Nanobody mutations against a Hymenobacter AbiEi antitoxin

The target was a type IV toxin-antitoxin system AbiEi family antitoxin from Hymenobacter, possibly a single domain of it: MLLQASYRAMAEQAQVALGSVSILLRSLQQLGLLREEAGRRRWTDPAQVLRRWVDAYGEVVRPRLTAQRYRWLDPGVARQGWQDLPLGPDTLWGGEPAAHLLLDGYLLPEYFTLYTTASRAEVMQRLRLVPDAHGKVEVLRPMDTIFHPDRPQPQAVHPLLAYADLIITTDPRNREVAHLLYEQYLPYLT

Starting nanobody, numbered sequentially along the chain: QVQLQESGGGSVQAGGSLTLSCAASGYGYLILATGWFRQAPGKENEGVAAIVSSNGATTYADSVKGRFTISRDNAKDTVYLRMNSLKPEDTAIYYCASLGLGFFTFEFYLYWGQGTQVTVSS

This is the structural model for those sequences.
Amino acid sequence: MLLQASYRAMAEQAQVALGSVSILLRSLQQLGLLREEAGRRRWTDPAQVLRRWVDAYGEVVRPRLTAQRYRWLDPGVARQGWQDLPLGPDTLWGGEPAAHLLLDGYLLPEYFTLYTTASRAEVMQRLRLVPDAHGKVEVLRPMDTIFHPDRPQPQAVHPLLAYADLIITTDPRNREVAHLLYEQYLPYLT
Amino acid sequence: QVQLQESGGGSVQAGGSLTLSCAASGYGYLILATGWFRQAPGKENEGVAAIVSSNGATTYADSVKGRFTISRDNAKDTVYLRMNSLKPEDTAIYYCASLGLGFFTFEFYLYWGQGTQVTVSS
Repeated sequence: MLLQASYRAMAEQAQVALGSVSILLRSLQQLGLLREEAGRRRWTDPAQVLRRWVDAYGEVVRPRLTAQRYRWLDPGVARQGWQDLPLGPDTLWGGEPAAHLLLDGYLLPEYFTLYTTASRAEVMQRLRLVPDAHGKVEVLRPMDTIFHPDRPQPQAVHPLLAYADLIITTDPRNREVAHLLYEQYLPYLT
Repeated sequence: QVQLQESGGGSVQAGGSLTLSCAASGYGYLILATGWFRQAPGKENEGVAAIVSSNGATTYADSVKGRFTISRDNAKDTVYLRMNSLKPEDTAIYYCASLGLGFFTFEFYLYWGQGTQVTVSS
């Protein structure tokens, strides 16, 4: 739960007294950003927070990730076999492949997104990719861990990140799929 | 990771003014709100002012209402605290703090600056 992070963990991370964390959170509640329900603090407008997160991710964060574009050496992999590729311990599917996995095959991927900390050479060798500025495979380098423990699919990024990868595209079908991801995995944000 | 840098502290005579700045650097987090806090020697930390990034809403401690103004530069991740009509009781180390939401972790993080000294002499 986004608002259930331990006050102690936040105080330790920031090297401040626990009371200082409580004061800030209480100020947010006084300003109407948070509300208390059943002994828990929740966002008053979680949809607004999500929209701001998605906009900032697409406009500021994602363009700064070290993205490289590729094509498949064997084009048939896009249609069949991509799910069996040896991603390794440092690589996850994002975007359309992640949505395919998360929605039991509802979307057949046309564009492929990978998040990885592996070297360019390792990614190209393992996945049989050829550099191509107009290719349908993009490889991104995240700024922090992508191995969130609450991931429903072991080879895919968290549903929120998959949602963001789809919603920022102009493809109407990706917006429909993003809506399905939201309904299935993200209702706790509304 | 976000780093906060305060500036603008110093010494001033009672009745004077100072403006503190809190500049955020980094882009791995969405900043949701920023506040100013202060700690005088031998006293507990207290909130001074806070501002919400999305709508600019503000709150102030009663002891500074009417004298201090918190504001945010819409084009930058910089928050200001304009302090007018300063009193010796305002002498403290002033800290800015921001609540952020991680883009990859989806967790809340609290960022604090190192603090800047404000000294008001009578």

All structures and binding outcomes here came from computation, not experiment.

Trial 1. S to G at position 54 (CDR2) was paired with F to D at position 103 (CDR3). S54 had rested against target R52, and F103 against target W53, A56, Y57 and V61. The variant was predicted to bind more weakly than the start, which remained the working design. No reliable pose emerged, though burying a charge in that hydrophobic patch was plausibly costly.

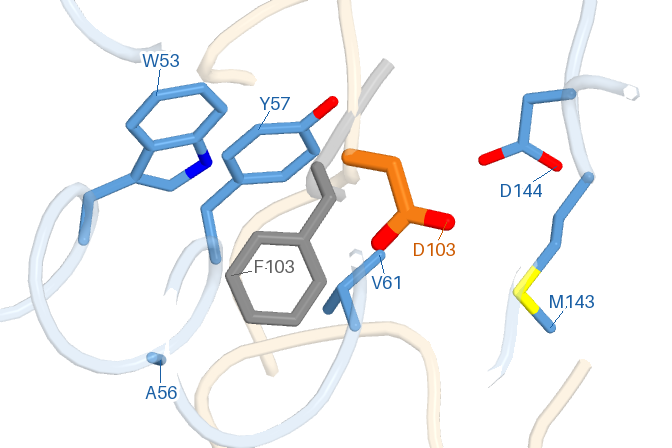
F to D at position 103 near target W53, A56, Y57 and V61, with the old side chain gray, the new one orange and target residues blue. Dashes in these pictures mark polar contacts in a single prediction; the text goes by what most predictions agree on, which may be fewer bonds.

Trial 2. The mutations were L to T at position 30 (CDR1) and F to W at position 106 (CDR3). L30 had touched target R52 and W53, while F106 lay among target W53, H148, H158, L160 and L161. Predicted binding was much weaker, and the complex could not be modelled with confidence. Threonine may have covered too little surface, or tryptophan may have crowded its site.

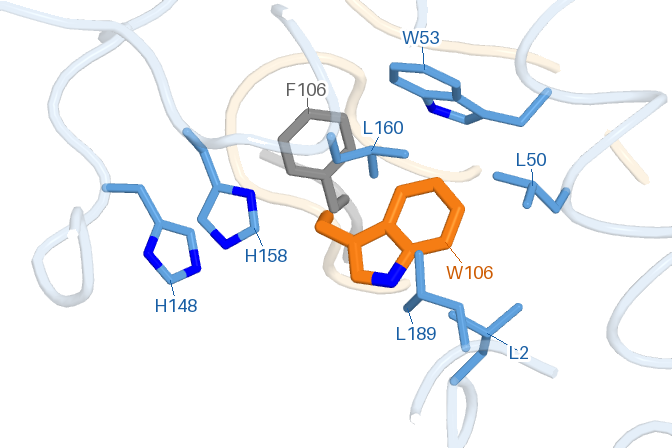
F to W at position 106, with target W53, H148, H158 and L160.

Trial 3. G to D at position 28 came with S to A at position 53. The original residues had only grazed target M143 and R52, respectively. These mutations were expected to hurt. The pose was uncertain, and such faint contacts did not explain the loss.

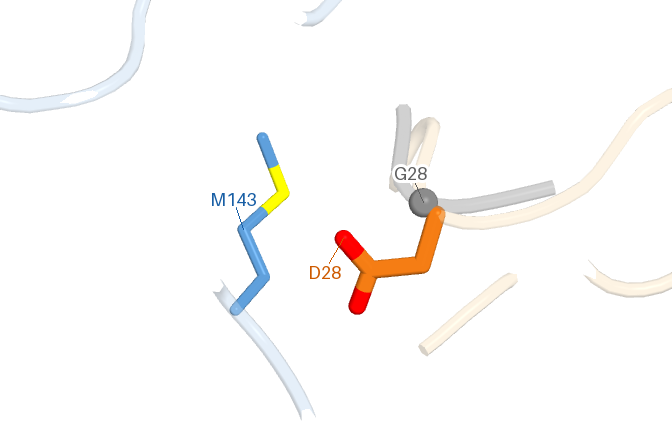
G to D at position 28 near target M143, with the variant overlaid on the earlier pose.

Trial 4. Y to F at position 29 accompanied F to R at position 104. Y29 had brushed target D144, whereas F104 was nestled among target Y57, V61, L65, P142, M143, D144 and L161. The model predicted weaker binding and gave no dependable pose. Despite the nearby aspartate, this mostly nonpolar site probably suited arginine poorly.

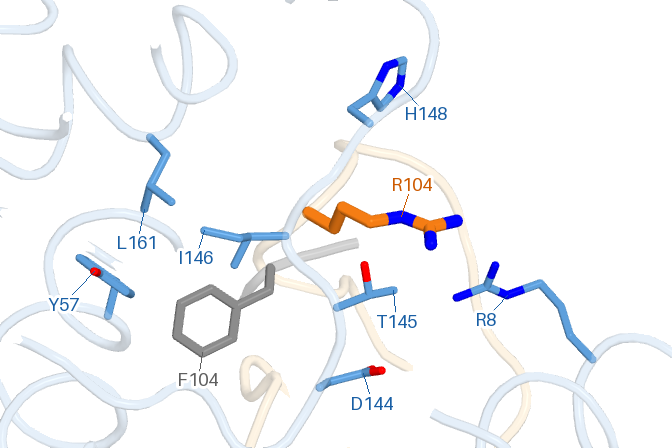
F to R at position 104, with target Y57, D144, I146 and L161.

Trial 5. This trial combined V to T at position 52 with Y to K at position 109. V52 had contacted target L31 and L33, and Y109 target Q13. Predicted binding was essentially unchanged, so neither was kept. T52 retained only target L33, and K109 still met target Q13, suggesting that this contact needed no ring. Binder L99 gained target M10, while binder L110 lost target A14.

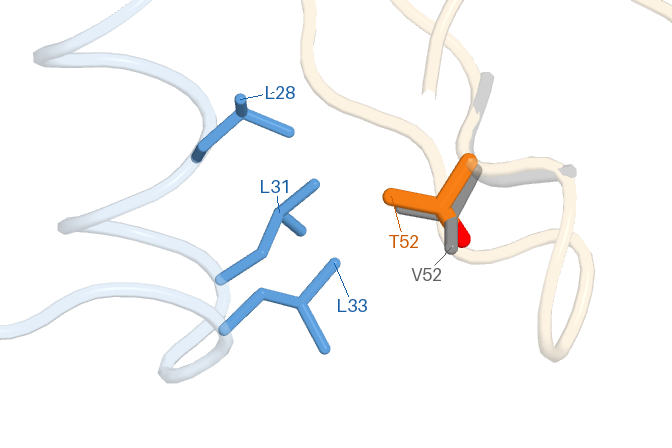
V to T at position 52, with target L28, L31 and L33.

Trial 6. T to S at position 105 was tried with F to P at position 106. The backbone of T105 had hydrogen-bonded to target H148, and F106 occupied the site between target W53 and H158. The pair was expected to hurt. No trustworthy pose was found; proline may have distorted the loop while filling less of that site.

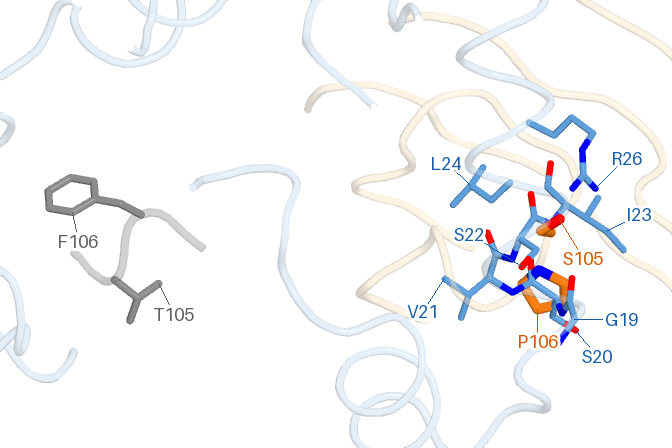
F to P at position 106 and T to S at position 105, overlaid on the earlier pose, with target S20, V21, I23 and L24.

Trial 7. F to Y at position 103 joined F to A at position 106. The two rings had shared target W53, with F103 also reaching target Y57 and F106 target L160. This variant was predicted to bind far more weakly. Its placement was unresolved, but alanine likely left a cavity, and the added hydroxyl may have lacked a partner.

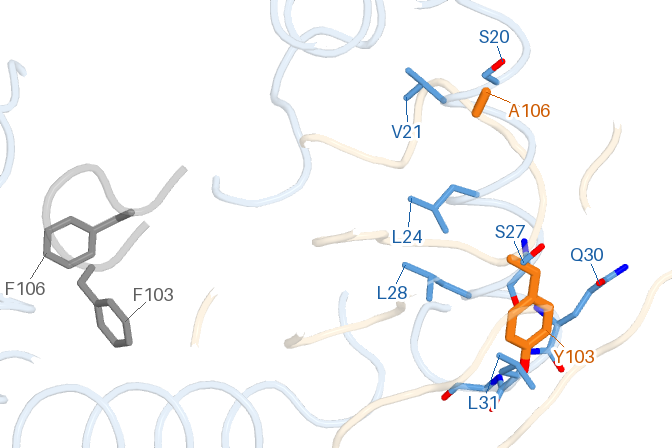
F to A at position 106 and F to Y at position 103, overlaid on the earlier pose, with target L24, S27, L28 and L31.

Trial 8. F to L at position 106 was combined with Y to K at position 109. F106 had touched target W53, H148, H158, L160 and L161, and Y109 target Q13. The variant was predicted to bind more tightly and became the working design. L106 kept those neighbors except target L161, K109 kept target Q13, and the backbone of binder G102 gained a hydrogen bond to target W53. Leucine perhaps let the loop settle better, although its effect was not isolated.

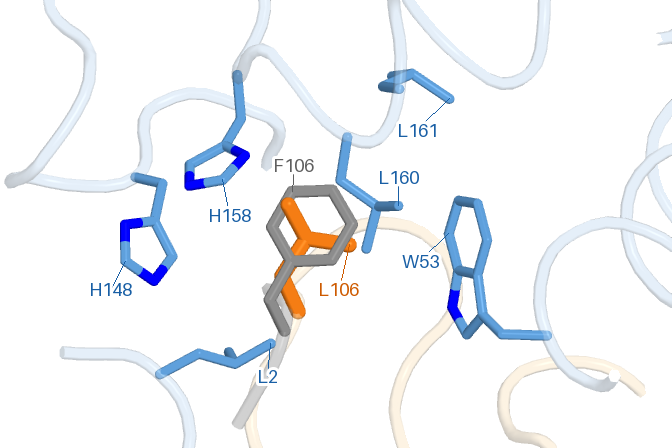
F to L at position 106, with target W53, H148, H158, L160 and L161.

Trial 9. V to A at position 52 went with E to S at position 107. V52 had leaned on target L31 and L33, while E107 had no lasting contact. Together they were expected to help greatly, and both entered the working design. A52 only skimmed target L31, and S107 target S6. Elsewhere, binder F37 reached target L18, binder N45 hydrogen-bonded to that residue's backbone, and binder T59 met target Q30. Smaller side chains or the loss of a charge may have allowed closer seating.

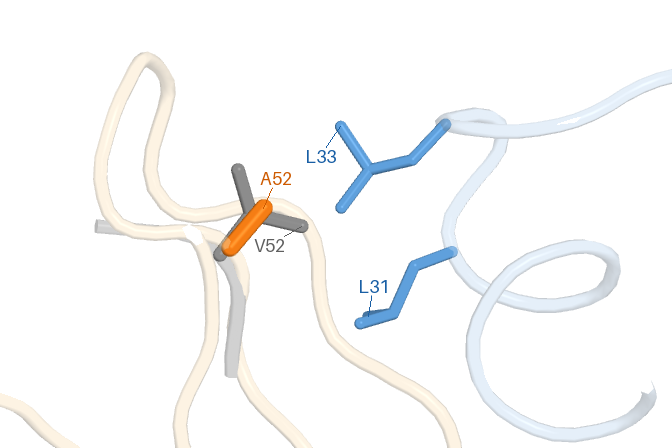
V to A at position 52, with target L31 and L33.

Trial 10. The mutations were Y to R at position 29 and F to N at position 108. Y29 had grazed target D144. F108 had packed against target L3, S6, M10 and W43, with a backbone hydrogen bond to target Q13. Much weaker binding was predicted. R29 found no stable partner, and N108 made only a hydrogen bond to the backbone of target L3, probably a poor exchange for the ring's hydrophobic packing.

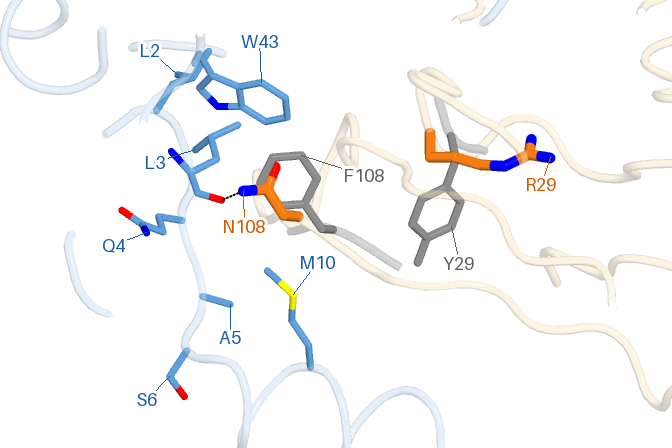
F to N at position 108 and Y to R at position 29, with target L3, S6, M10 and W43.

Trial 11. T to S at position 105 was paired with L to F at position 106. T105 had rested on target D144. L106 had touched target L2, W53, H148 and H158, its backbone hydrogen-bonding to target S6. The mutations were expected to hurt. F106 added target L160 but lacked that hydrogen bond, S105 made only glancing contacts, and binder F104 lost target I146. The loop apparently fitted less well.

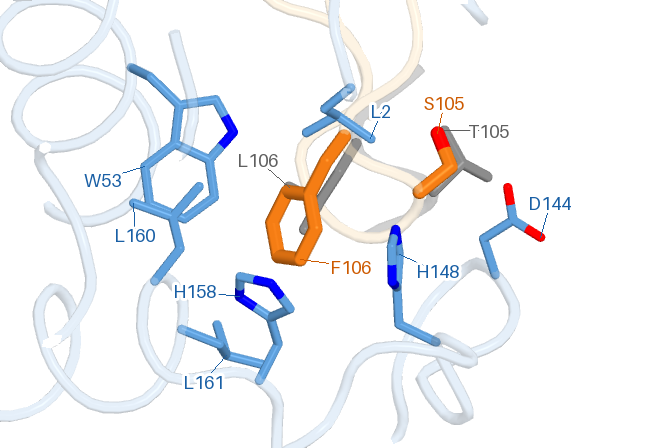
L to F at position 106 and T to S at position 105, with target W53, D144, H148 and H158.

Trial 12. S to Y at position 54 came with F to W at position 103. S54 had touched target R52, and F103 target W53, A56, Y57 and V61. The variant was predicted to bind much more weakly. Y54 added target L33, Q48 and a backbone hydrogen bond to target R52, while W103 kept the same neighbors. Binder F104 lost target V61, hinting at crowding, but the contacts did not explain so large a drop.

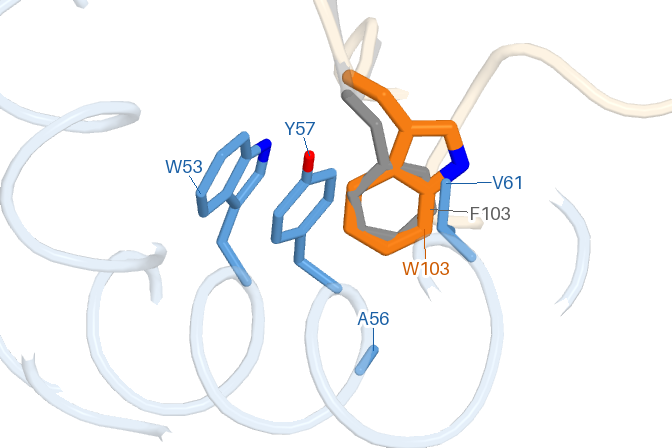
F to W at position 103, with target W53, A56, Y57 and V61.

Trial 13. T to G at position 105 accompanied L to V at position 106. T105 had contacted target D144, and L106 the site lined by target L2, W53, H148 and H158. This was expected to hurt badly. The nanobody shifted, leaving G105 just brushing target M1 and W53, and V106 target M1 and L189. A looser backbone and a shorter side chain may have failed to anchor the loop.

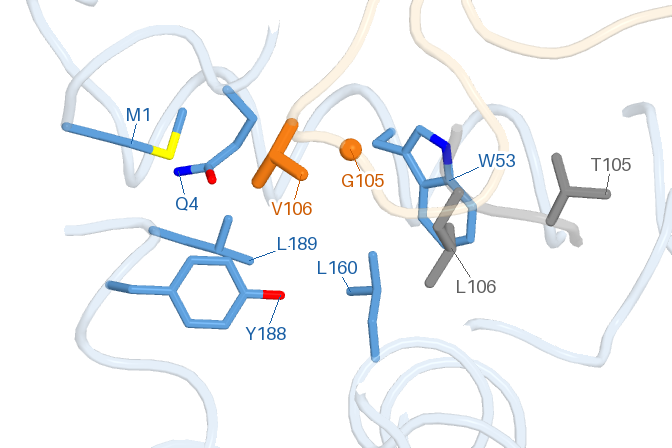
L to V at position 106 and T to G at position 105, with the old binder overlaid on the new pose, near target M1, W53 and L189.

Trial 14. L to M at position 32 was tried with F to I at position 104. L32 had lightly touched target L33, W43, V49 and R52. F104 had spanned target Y57, V61, L65, Y115, P142 to D144 and I146. Predicted binding fell sharply. M32 packed against target W43, but I104 retained only target P142 and I146, suggesting that hydrophobicity without the ring's reach was insufficient.

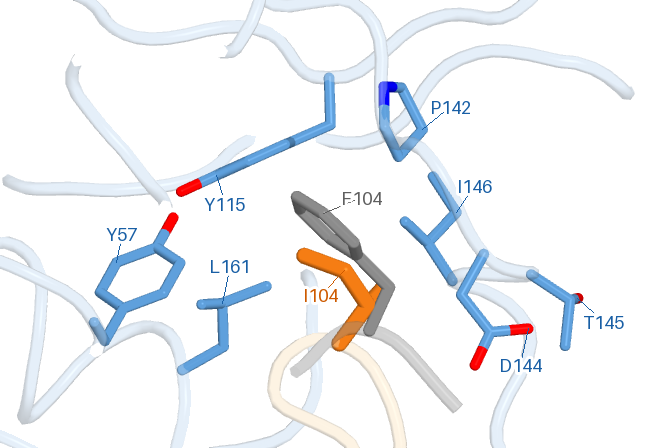
F to I at position 104, with target Y57, Y115, P142 and I146.

Trial 15. This trial combined A to T at position 52 with L to F at position 106. A52 had skimmed target L31, and L106 lay among target L2, W53, H148 and H158. The variant was predicted to bind far more weakly. T52 pressed on target L31 and L33, and F106 added target L160 and L161 but lacked the backbone bond to target S6. Binder F37 and N45 lost target L18, so the added bulk may have unseated the framework.

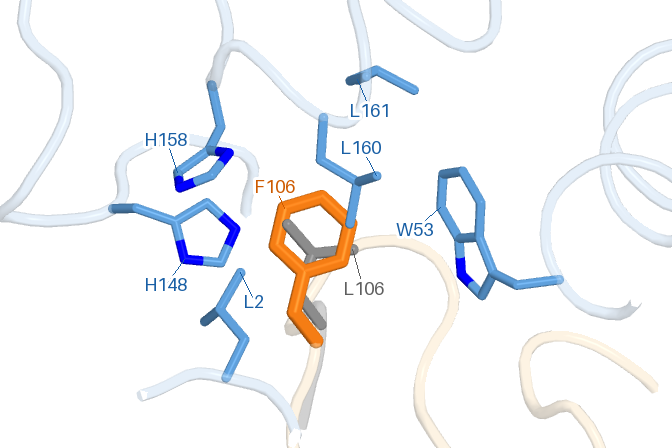
L to F at position 106, with target L2, W53, H148, H158, L160 and L161.

Trial 16. Y to I at position 27 joined T to I at position 59. Y27 had touched target R64 and M143, while T59 lay against target Q30 and L31, hydrogen-bonding to the former. Little change in binding was predicted, and the working design stood. I27 kept the same partners. I59 gave up the hydrogen bond but reached target S27, which perhaps compensated.

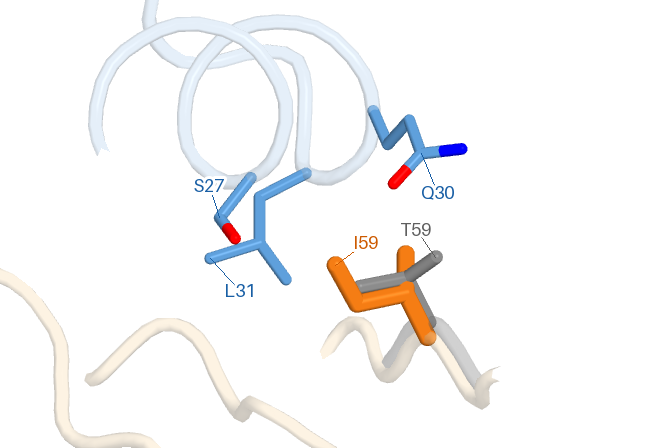
T to I at position 59, with target S27, Q30 and L31.

Trial 17. The mutations were F to A at position 104 and T to K at position 105. F104 had filled the pocket around target Y57, Y115 and P142, and T105 had touched target D144. They were expected to hurt severely. In a shifted pose, A104 touched only target H148, while K105 met target H158 and formed a salt bridge with target D150. That ion pair apparently could not replace the buried ring.

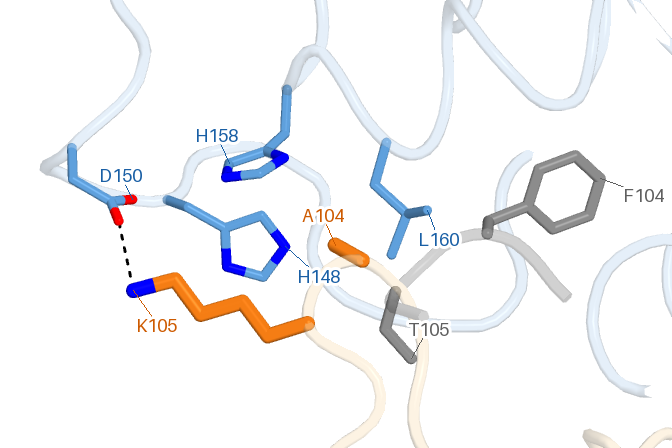
F to A at position 104 and T to K at position 105, with the old binder overlaid on the new pose, near target H148, D150 and H158.

Trial 18. S to Y at position 54 went with S to M at position 107. S54 had contacted target R52, and S107 had grazed target S6. The model predicted much weaker binding. Y54 added target L33 and Q48, and M107 brushed target L2 and Q13. Binder F37, L99 and F108 lost target L18, M10 and S6, respectively, so the larger residues may have propped the surfaces apart.

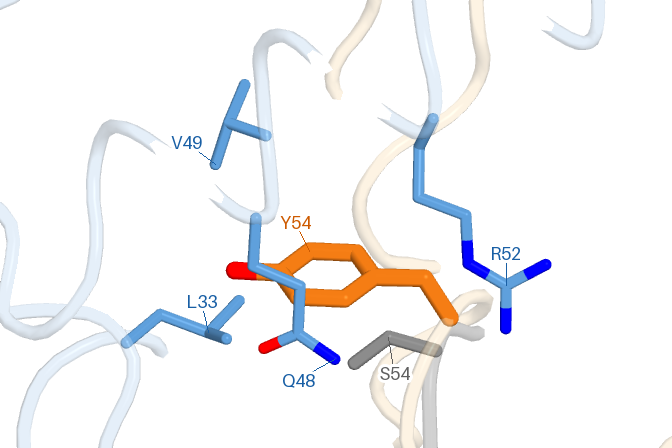
S to Y at position 54, with target L33, Q48, V49 and R52.

The best design came from trial 9 and carried A52, L106, S107 and K109. It had a confidently modelled interface and was predicted to bind far more tightly than the start.

Final sequence: QVQLQESGGGSVQAGGSLTLSCAASGYGYLILATGWFRQAPGKENEGVAAIASSNGATTYADSVKGRFTISRDNAKDTVYLRMNSLKPEDTAIYYCASLGLGFFTLSFKLYWGQGTQVTVSS

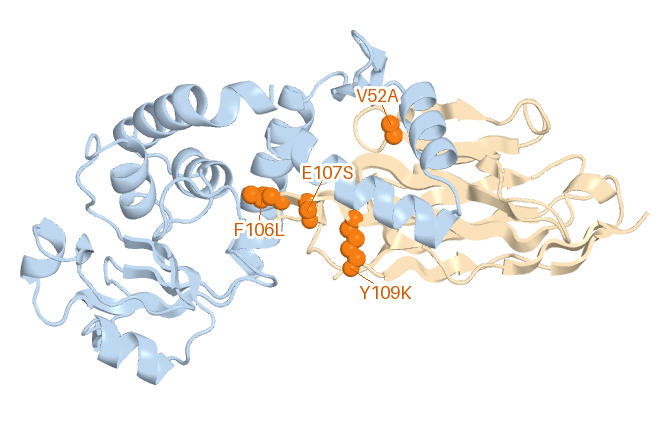
The final complex, with the target pale blue, the binder pale orange and side chains that differ from the start as orange spheres.

Because mutations always came in pairs, preferences at single positions remained inferences. The predictions favored a hydrophobic CDR3 with closely matched shapes: F103 against target W53, Y57 and V61, F104 in the pocket around target Y57, Y115 and P142, and F108 against target L3, M10 and W43. At binder position 106, between target W53 and the histidines, they favored leucine over both larger and smaller residues. Backbone hydrogen bonds to target S6, Q13 and W53, and framework contacts with target L18, supported this core.

The predictions also favored small side chains at binder positions 52, 54 and 107, and threonine at 105, while positions 27, 59 and 109 appeared more tolerant. They disfavored charged or polar replacements for the CDR3 phenylalanines, shrinking the residue at 104, and adding bulk that gained local contacts at the expense of the wider fit.